Substitutions in a nanobody modeled against a Variovorax PAAR protein

The target is a PAAR domain-containing protein from an unclassified Variovorax, with the sequence: MHDLPPAERESQLSSGGSGLPVIRVGDKTTHGGFVIEGIDDFKIDGVPVSGVGHKVVCPRCFGVHQIAEGSARTVVHGIPIATESMKTTCGALLIASQKRFCLDPSTILTSRTGQAA

The starting binder is a nanobody, numbered sequentially along its chain, as is the target: QVQLVESGGGLVQAGDSLRLSCAASGRIPINLDMGWFRQAPGKERERVASILDVYMQTDYADSVKGRFTISRDNAKRTLYLQMNTLKPEDTAVYYCAALDLTSSKYWGQGTQVTVSS

This is the structural model for those sequences.
Amino acid sequence: MHDLPPAERESQLSSGGSGLPVIRVGDKTTHGGFVIEGIDDFKIDGVPVSGVGHKVVCPRCFGVHQIAEGSARTVVHGIPIATESMKTTCGALLIASQKRFCLDPSTILTSRTGQAA
Amino acid sequence: QVQLVESGGGLVQAGDSLRLSCAASGRIPINLDMGWFRQAPGKERERVASILDVYMQTDYADSVKGRFTISRDNAKRTLYLQMNTLKPEDTAVYYCAALDLTSSKYWGQGTQVTVSS
Repeated sequence: MHDLPPAERESQLSSGGSGLPVIRVGDKTTHGGFVIEGIDDFKIDGVPVSGVGHKVVCPRCFGVHQIAEGSARTVVHGIPIATESMKTTCGALLIASQKRFCLDPSTILTSRTGQAA
Repeated sequence: QVQLVESGGGLVQAGDSLRLSCAASGRIPINLDMGWFRQAPGKERERVASILDVYMQTDYADSVKGRFTISRDNAKRTLYLQMNTLKPEDTAVYYCAALDLTSSKYWGQGTQVTVSS
């Protein structure tokens, strides 16, 4: 319940390294929106981590949108995990509130192409 | 299902103020984002302002920033649009809109606002 599973935390996430911080429920977007879904049993500092397909509410684009991009290499329960600067389906960029746990953003999966990578 | 009824439209002079109301009734979802849209003759419907249920986060179209204020009274389930310093180009049918987390959209019938020179 506390943090990412030890194997994924230690092998795929780094503290203070290169890469971009992981997105969680409650994180904002550049459109003033918020991430409202995540993986309930996969948390950083007690807050669920979010990935492709998780819902985002957006005041600018007025709608329920989704995280559209995620890491091809860090997949939890079949969900590619999102980082800061990845996009939502309305084109907003995700903004991470925590800066300690990061991922390499090299390969991106999208909700429309969910079979990539 | 949510029903939306607008009121408060009318004919006013340039520079005047007007306050639109939208009463929401029926089964109110746990999370309901709301907004005001407008459609002038021969133009596409455009978003004017929105307010999320989460943290009451707002967003405004650039053309109305600083002049219009969206707010809501959750106890009365009423959405408001305070329109100050009205211009002839604000002339349109104004629609109340709501969106639940399942992406179902609800629209009112609209209220006419006419701003004369």

All structures here are computed, and every effect on binding is a prediction drawn from them, not a measurement.

The first round makes two substitutions in the binder's CDR3 loop, L99->T and L101->R. L99 rests against target F62 and G63, while L101 lies against target I36 and hydrogen-bonds through its backbone to target K55. Predicted affinity increases, and the variant becomes the current lead. T99 keeps only the F62 contact, while R101 keeps both of the leucine's interactions and also reaches target V57. Arginine's long stem may cover more of this nonpolar patch while leaving its charge near water, though either substitution could account for the gain.

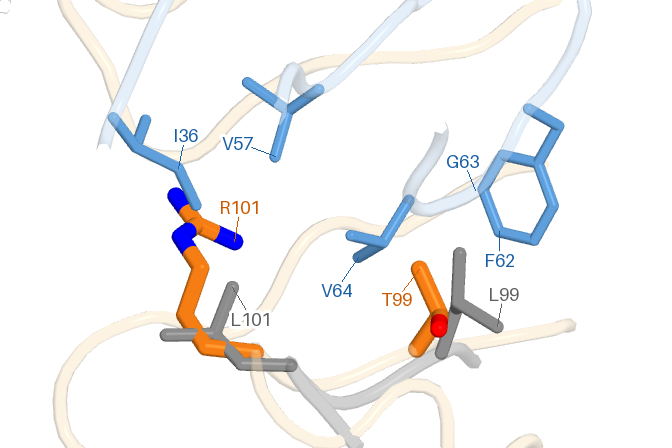
L99->T and L101->R near target I36, V57, F62 and G63, with old side chains in gray, new ones in orange and target residues in blue. These views use one predicted model apiece and draw its polar contacts as dashes; the text follows the consensus of the predictions, so the two can differ.

Round two tries L52->V in CDR2, where the leucine sits against target F34, V57 and P59. Predicted affinity decreases sharply. Valine still meets all three, although binder Q57 loses touch with target F34. The shorter side chain may fit less snugly in this version of the binder, but the contacts do not explain so large a drop.

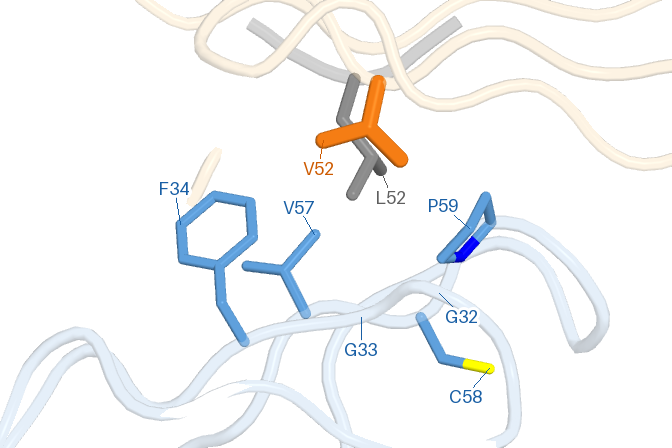
L52->V beside target F34, V57 and P59.

In CDR1, binder D33 only grazes target V57 and F62, and round three makes D33->V. The variant scores above the current lead and replaces it. V33 settles against target V57, P59 and F62. Binder L32 also gains a contact with target V57, binder Y55 reaches target K28, and R101 hydrogen-bonds to the backbone of target I36, while binder Q57 leaves target F34. A carboxylate is costly to strip of water beside nonpolar groups, so a small hydrophobic side chain probably suits this spot much better.

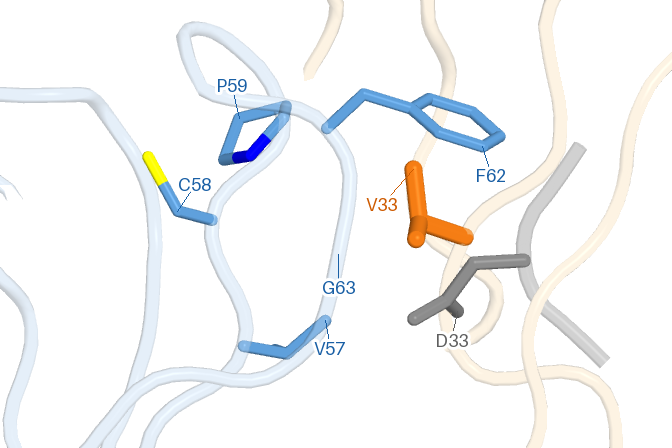
D33->V beside target V57, P59 and F62.

Round four pairs L32->M in CDR1 with A98->P in CDR3. L32 leans on target V57, and A98 is at the fringe of target F62. The variant scores far below the current lead, and the model cannot place it reliably on the target. Proline may distort the base of CDR3 by removing a backbone hydrogen-bond donor, but the methionine's part cannot be separated out.

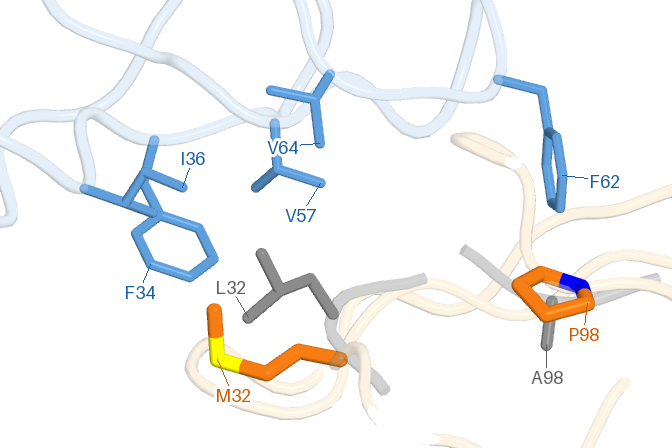
L32->M and A98->P laid onto the earlier pose, near target V57 and F62.

Next come G35->V in CDR1 and A97->V in CDR3. Both positions face target F62, the glycine just brushing it and the alanine in direct contact. Predicted affinity decreases steeply, and no dependable binding arrangement emerges. These two small residues probably leave room for the target's aromatic ring, which branched side chains at one or both positions would crowd.

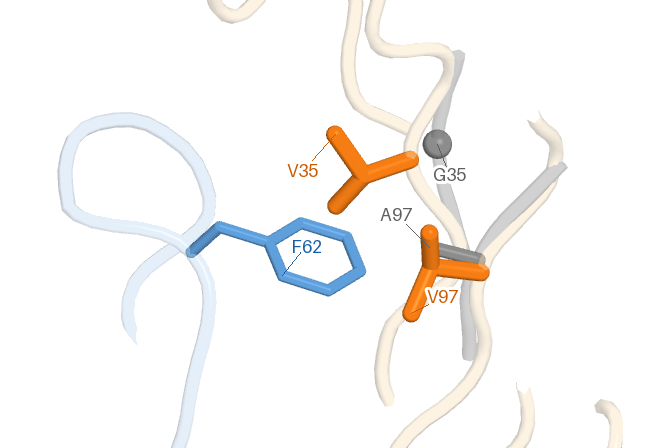
G35->V and A97->V laid onto the earlier pose, beside target F62.

Round six makes D53->P at a CDR2 position with no lasting contact to the target. Predicted affinity is essentially unchanged, and the current lead stays. The proline makes no steady contact either. Binder V33 picks up target G63, while binder Y55 loses target K28 and R101 no longer lies against target I36. The loop appears to accept a more rigid backbone here without profiting from it.

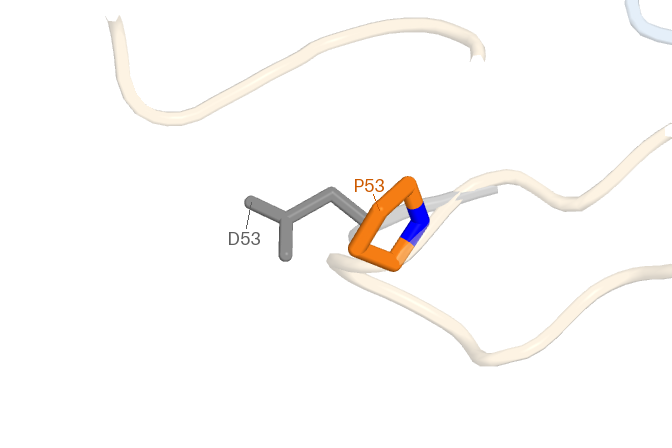
D53->P, with no target residue near enough to be drawn.

Round seven combines G35->V with R101->V and K105->E in CDR3. G35 is marginal to target F62, and K105 to target F62 and G63. R101 lies against target I36 and hydrogen-bonds to both I36 and K55 of the target. The result scores well below the current lead, with no trustworthy model of the complex. Valine at 35 is shared with round five, which points toward crowding near F62, though losing the arginine or reversing the charge at 105 may also matter.

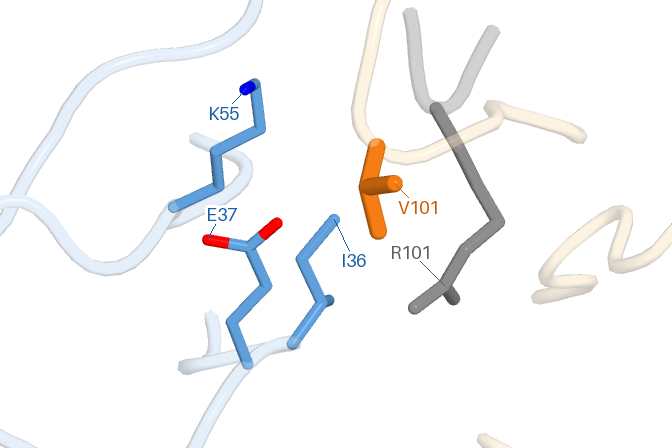
R101->V near target I36, E37 and K55.

Round eight makes L52->E and D59->N in CDR2. L52 touches target F34, V57 and P59, while binder D59 lies against target P59 and R60 and forms a salt bridge with R60. Predicted affinity decreases. E52 retains only F34, and N59 keeps both neighbors but cannot form the salt bridge. A charge has been put into a nonpolar patch and another removed from an ion pair, and either could plausibly cause the loss.

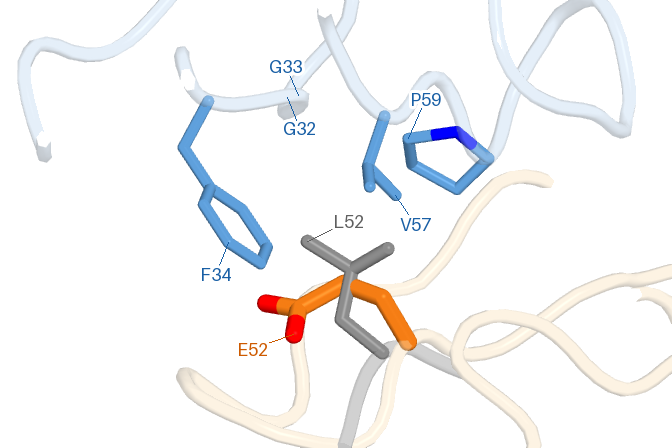
L52->E beside target F34, V57 and P59.

In round nine, M34->L in CDR1 accompanies R101->Y and S103->L in CDR3. Binder M34 skims target F62, S103 skims target V64, and R101 holds target I36 and K55 as before. This variant scores below the current lead. L34 remains peripheral and L103 makes fuller contact with V64, while Y101 stays against I36 but has neither of the arginine's hydrogen bonds. The added nonpolar contact may not repay those lost bonds, although no substitution here is tested alone.

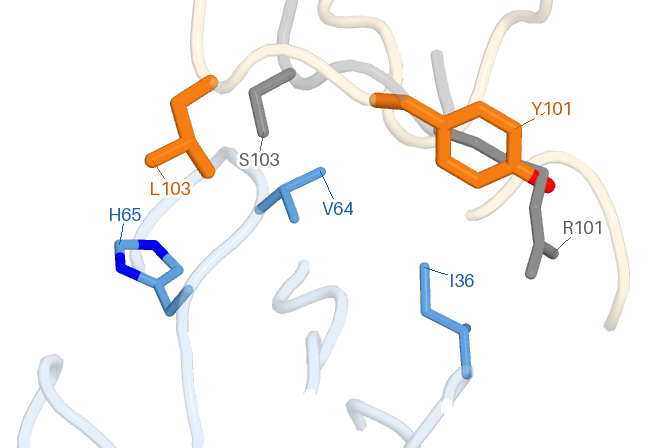
R101->Y and S103->L near target I36, V64 and H65.

Round ten brings together V33->T, G35->I and S103->D. Binder V33 contacts target V57, P59 and F62, whereas G35 and S103 lie at the edges of target F62 and V64, respectively. Predicted affinity decreases greatly, and the binder docks in an altered position. I35 now meets target P59 and F62, T33 meets target F34 and V57, and D103 touches target G63 and V64, hydrogen-bonding to the V64 backbone. Other contacts form too, but framework residue R47 of the binder loses its hold on target R60, and binder L32 leaves target V57. The isoleucine's bulk may push the binder out of place, so new contacts need not mean a better fit.

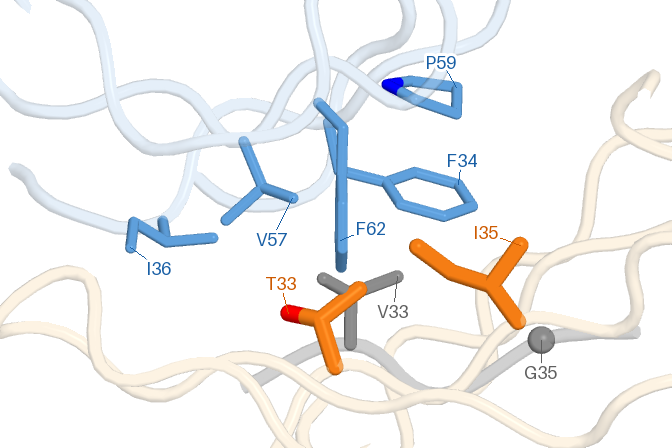
V33->T and G35->I near target F34, V57, P59 and F62, with the old binder laid onto the new pose.

Round eleven tests Y55->I in CDR2, where the binder's tyrosine spans target K28 and F34. The variant scores level with the current lead, which is retained. Isoleucine keeps F34 and gives up K28. This suggests that a nonpolar contact with F34 is enough here, and that neither the aromatic ring nor the reach to K28 is essential.

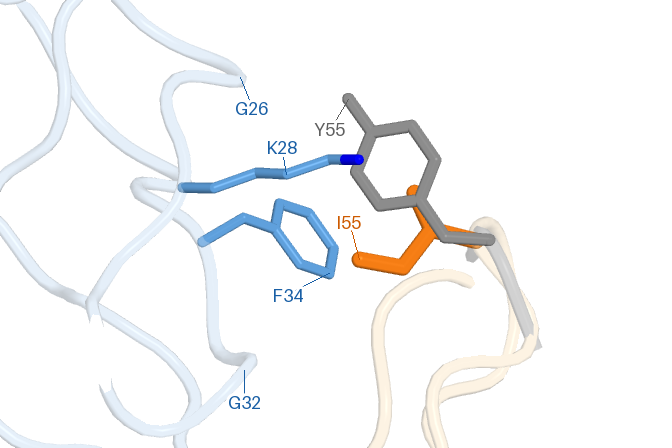
Y55->I near target K28 and F34.

L52->V returns in round twelve, alongside S103->G. The leucine touches target F34, V57 and P59, and the serine is only just within reach of target V64. Predicted affinity holds about steady, and the current lead stands. V52 keeps F34 and P59 but loses V57, while G103 remains marginal. The contrast with round two shows that the cost of valine depends on its surroundings. Binder V33, now covering V57, may make up for it, or G103 may offset a loss.

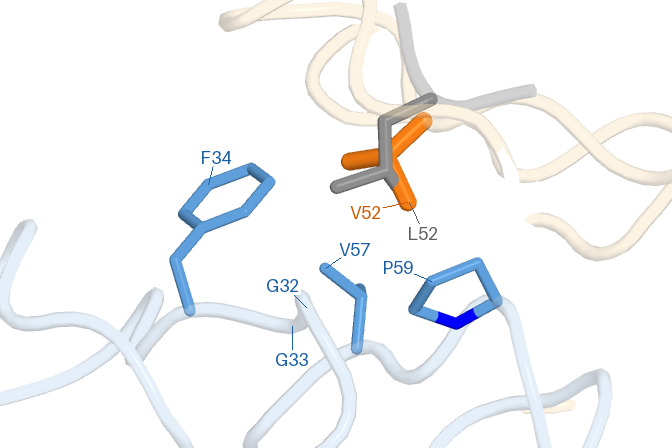
L52->V among target F34, V57 and P59.

Round thirteen makes S103->P alone, again at the serine that grazes target V64. There is no appreciable change in predicted affinity, and the substitution is not kept. Proline has no consistent target contact, while binder K105 comes to rest against target F62. The serine's light touch on V64 seems to contribute little.

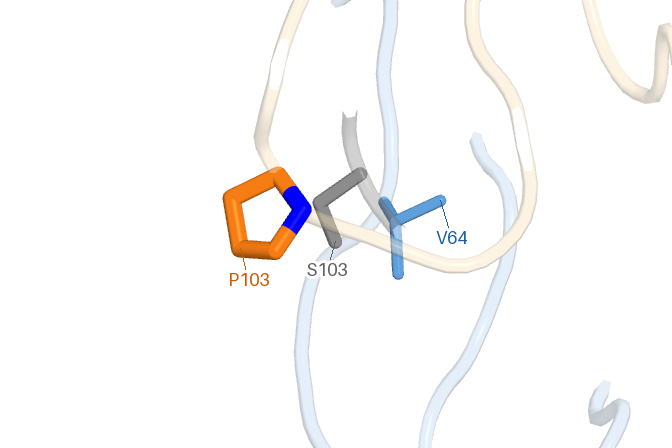
S103->P near target V64.

Round fourteen pairs S103->D with K105->S, replacing residues that lightly touch target V64 and target F62 and G63, respectively. The variant scores about even with the current lead and does not displace it. D103 lies against V64, S105 falls out of steady contact, and binder R47 gains target F62. This stretch of CDR3 appears permissive, and the aspartate is unlikely to have caused the drop in round ten by itself.

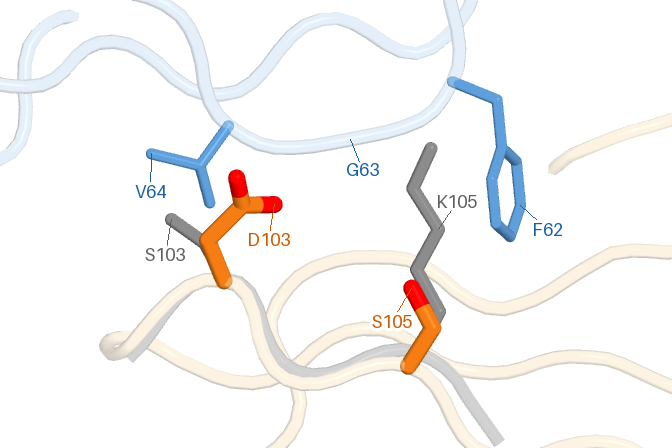
S103->D and K105->S near target F62, G63 and V64.

Round fifteen introduces G35->P and, in CDR2, S50->D. G35 borders target F62, while S50 sits against target P59 and hydrogen-bonds to its backbone. Predicted affinity decreases markedly, and the model finds no convincing placement. Proline could disturb the binder's strand and take up space beside F62. Aspartate, for its part, cannot donate a hydrogen bond as the serine hydroxyl can, and would bring a charge into a tight spot.

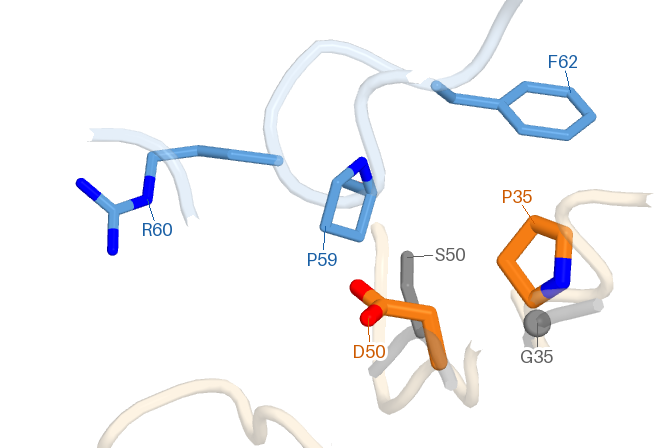
G35->P and S50->D near target P59, R60 and F62.

In round sixteen the substitutions are G35->R and, in CDR3, T102->D. The old residues make only glancing contact, with target F62 and target K55, respectively. The pair scores far below the current lead, and its position on the target is uncertain. Every variant with a side chain at 35 has fared badly, which suggests that the space must stay open, though each has carried other substitutions as well.

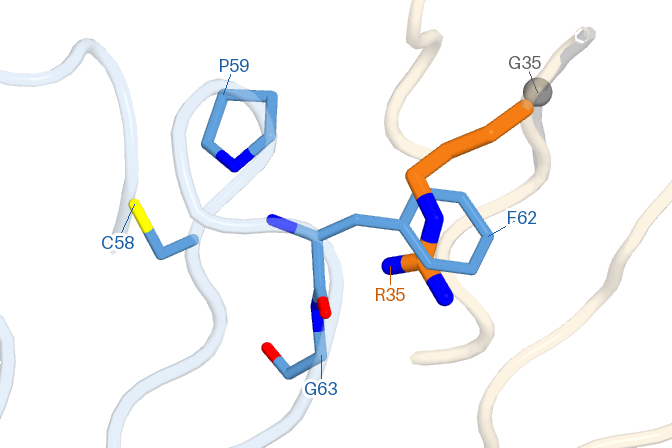
G35->R laid onto the earlier pose, near target P59, F62 and G63.

Round seventeen makes Q57->T in CDR2 with A97->W and T102->N in CDR3. In the current lead, binder Q57 touches target G32, A97 supports target F62, and T102 brushes target K55. A large decrease in predicted affinity follows, again without a reliable bound structure. Tryptophan probably competes for the room that F62 needs. That would agree with the valine at 97 in round five, although neither variant isolates the position.

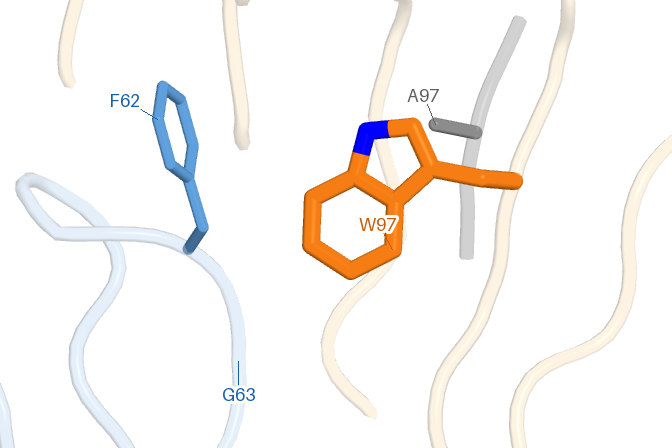
A97->W beside target F62 and G63.

Round eighteen combines L52->P, Y55->I and R101->G. L52 contacts target F34, V57 and P59, binder Y55 contacts target K28 and F34, and R101 engages target I36 and K55. The variant scores far below the current lead. P52 retains only P59, I55 only F34, and G101 only the backbone hydrogen bond to K55. Since Y55->I alone was neutral, the loss more likely comes from uncovering nonpolar target surface at 52 and 101, or from the effects of proline and glycine on loop shape.

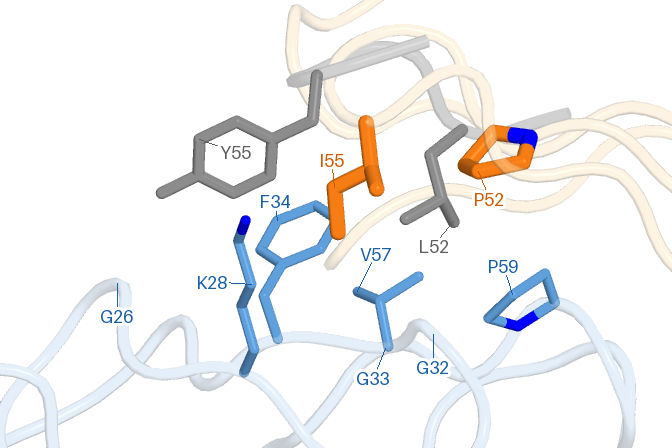
L52->P and Y55->I near target K28, F34, V57 and P59.

Round nineteen makes M56->D in CDR2, with S103->G and K105->T in CDR3. M56 has no regular target contact, S103 skims target V64, and K105 skims target F62 and G63. Predicted affinity increases, and this variant becomes the current lead. D56 stays clear of the target, while G103 and T105 remain at the margins of V64 and F62. Binder R47 gains target F62, and R101 no longer lies against target I36. Both shifts also appeared in neutral rounds, so the contacts leave the gain unexplained.

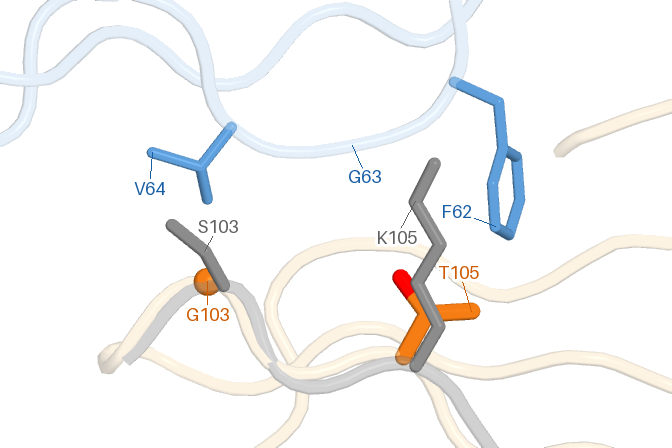
S103->G and K105->T near target F62, G63 and V64.

This last lead is the best design overall, scoring far above the start with a confidently modeled interface. It carries D33->V, M56->D, L99->T, L101->R, S103->G and K105->T, and its sequence is: QVQLVESGGGLVQAGDSLRLSCAASGRIPINLVMGWFRQAPGKERERVASILDVYDQTDYADSVKGRFTISRDNAKRTLYLQMNTLKPEDTAVYYCAATDRTGSTYWGQGTQVTVSS

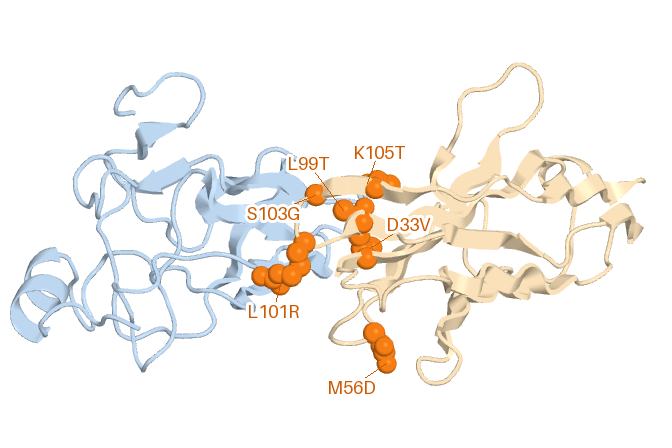
The final complex, with the target in pale blue, the binder in pale orange and the side chains that differ from the start as orange spheres.

The predictions favor a binder that covers the target's nonpolar F34, V57 and P59 while leaving room for its F62. Valine in place of aspartate at binder position 33 is the only gain traced to a single substitution. Leucine is the safest choice at 52, supported by binder L32 against target V57 and by binder V54 and Y55 against target F34, with isoleucine an acceptable alternative at 55. Around target F62, the models favor keeping the binder's G35 and A97 small, next to its framework residue F37.

The favored polar contacts are those of binder S50 with the backbone of target P59, binder R47 with the backbone of target R60, and binder D59 with the charge of R60. In CDR3, the preferred combination is T99 beside target G63 and R101 with its backbone bonded to target K55. Binder positions 53, 56, 103 and 105 appear more accommodating. The things to avoid, judged mostly from combined substitutions, are added bulk at 35 or 97, negative charge at 33, 50 or 52, and proline at 35, 52 or 98.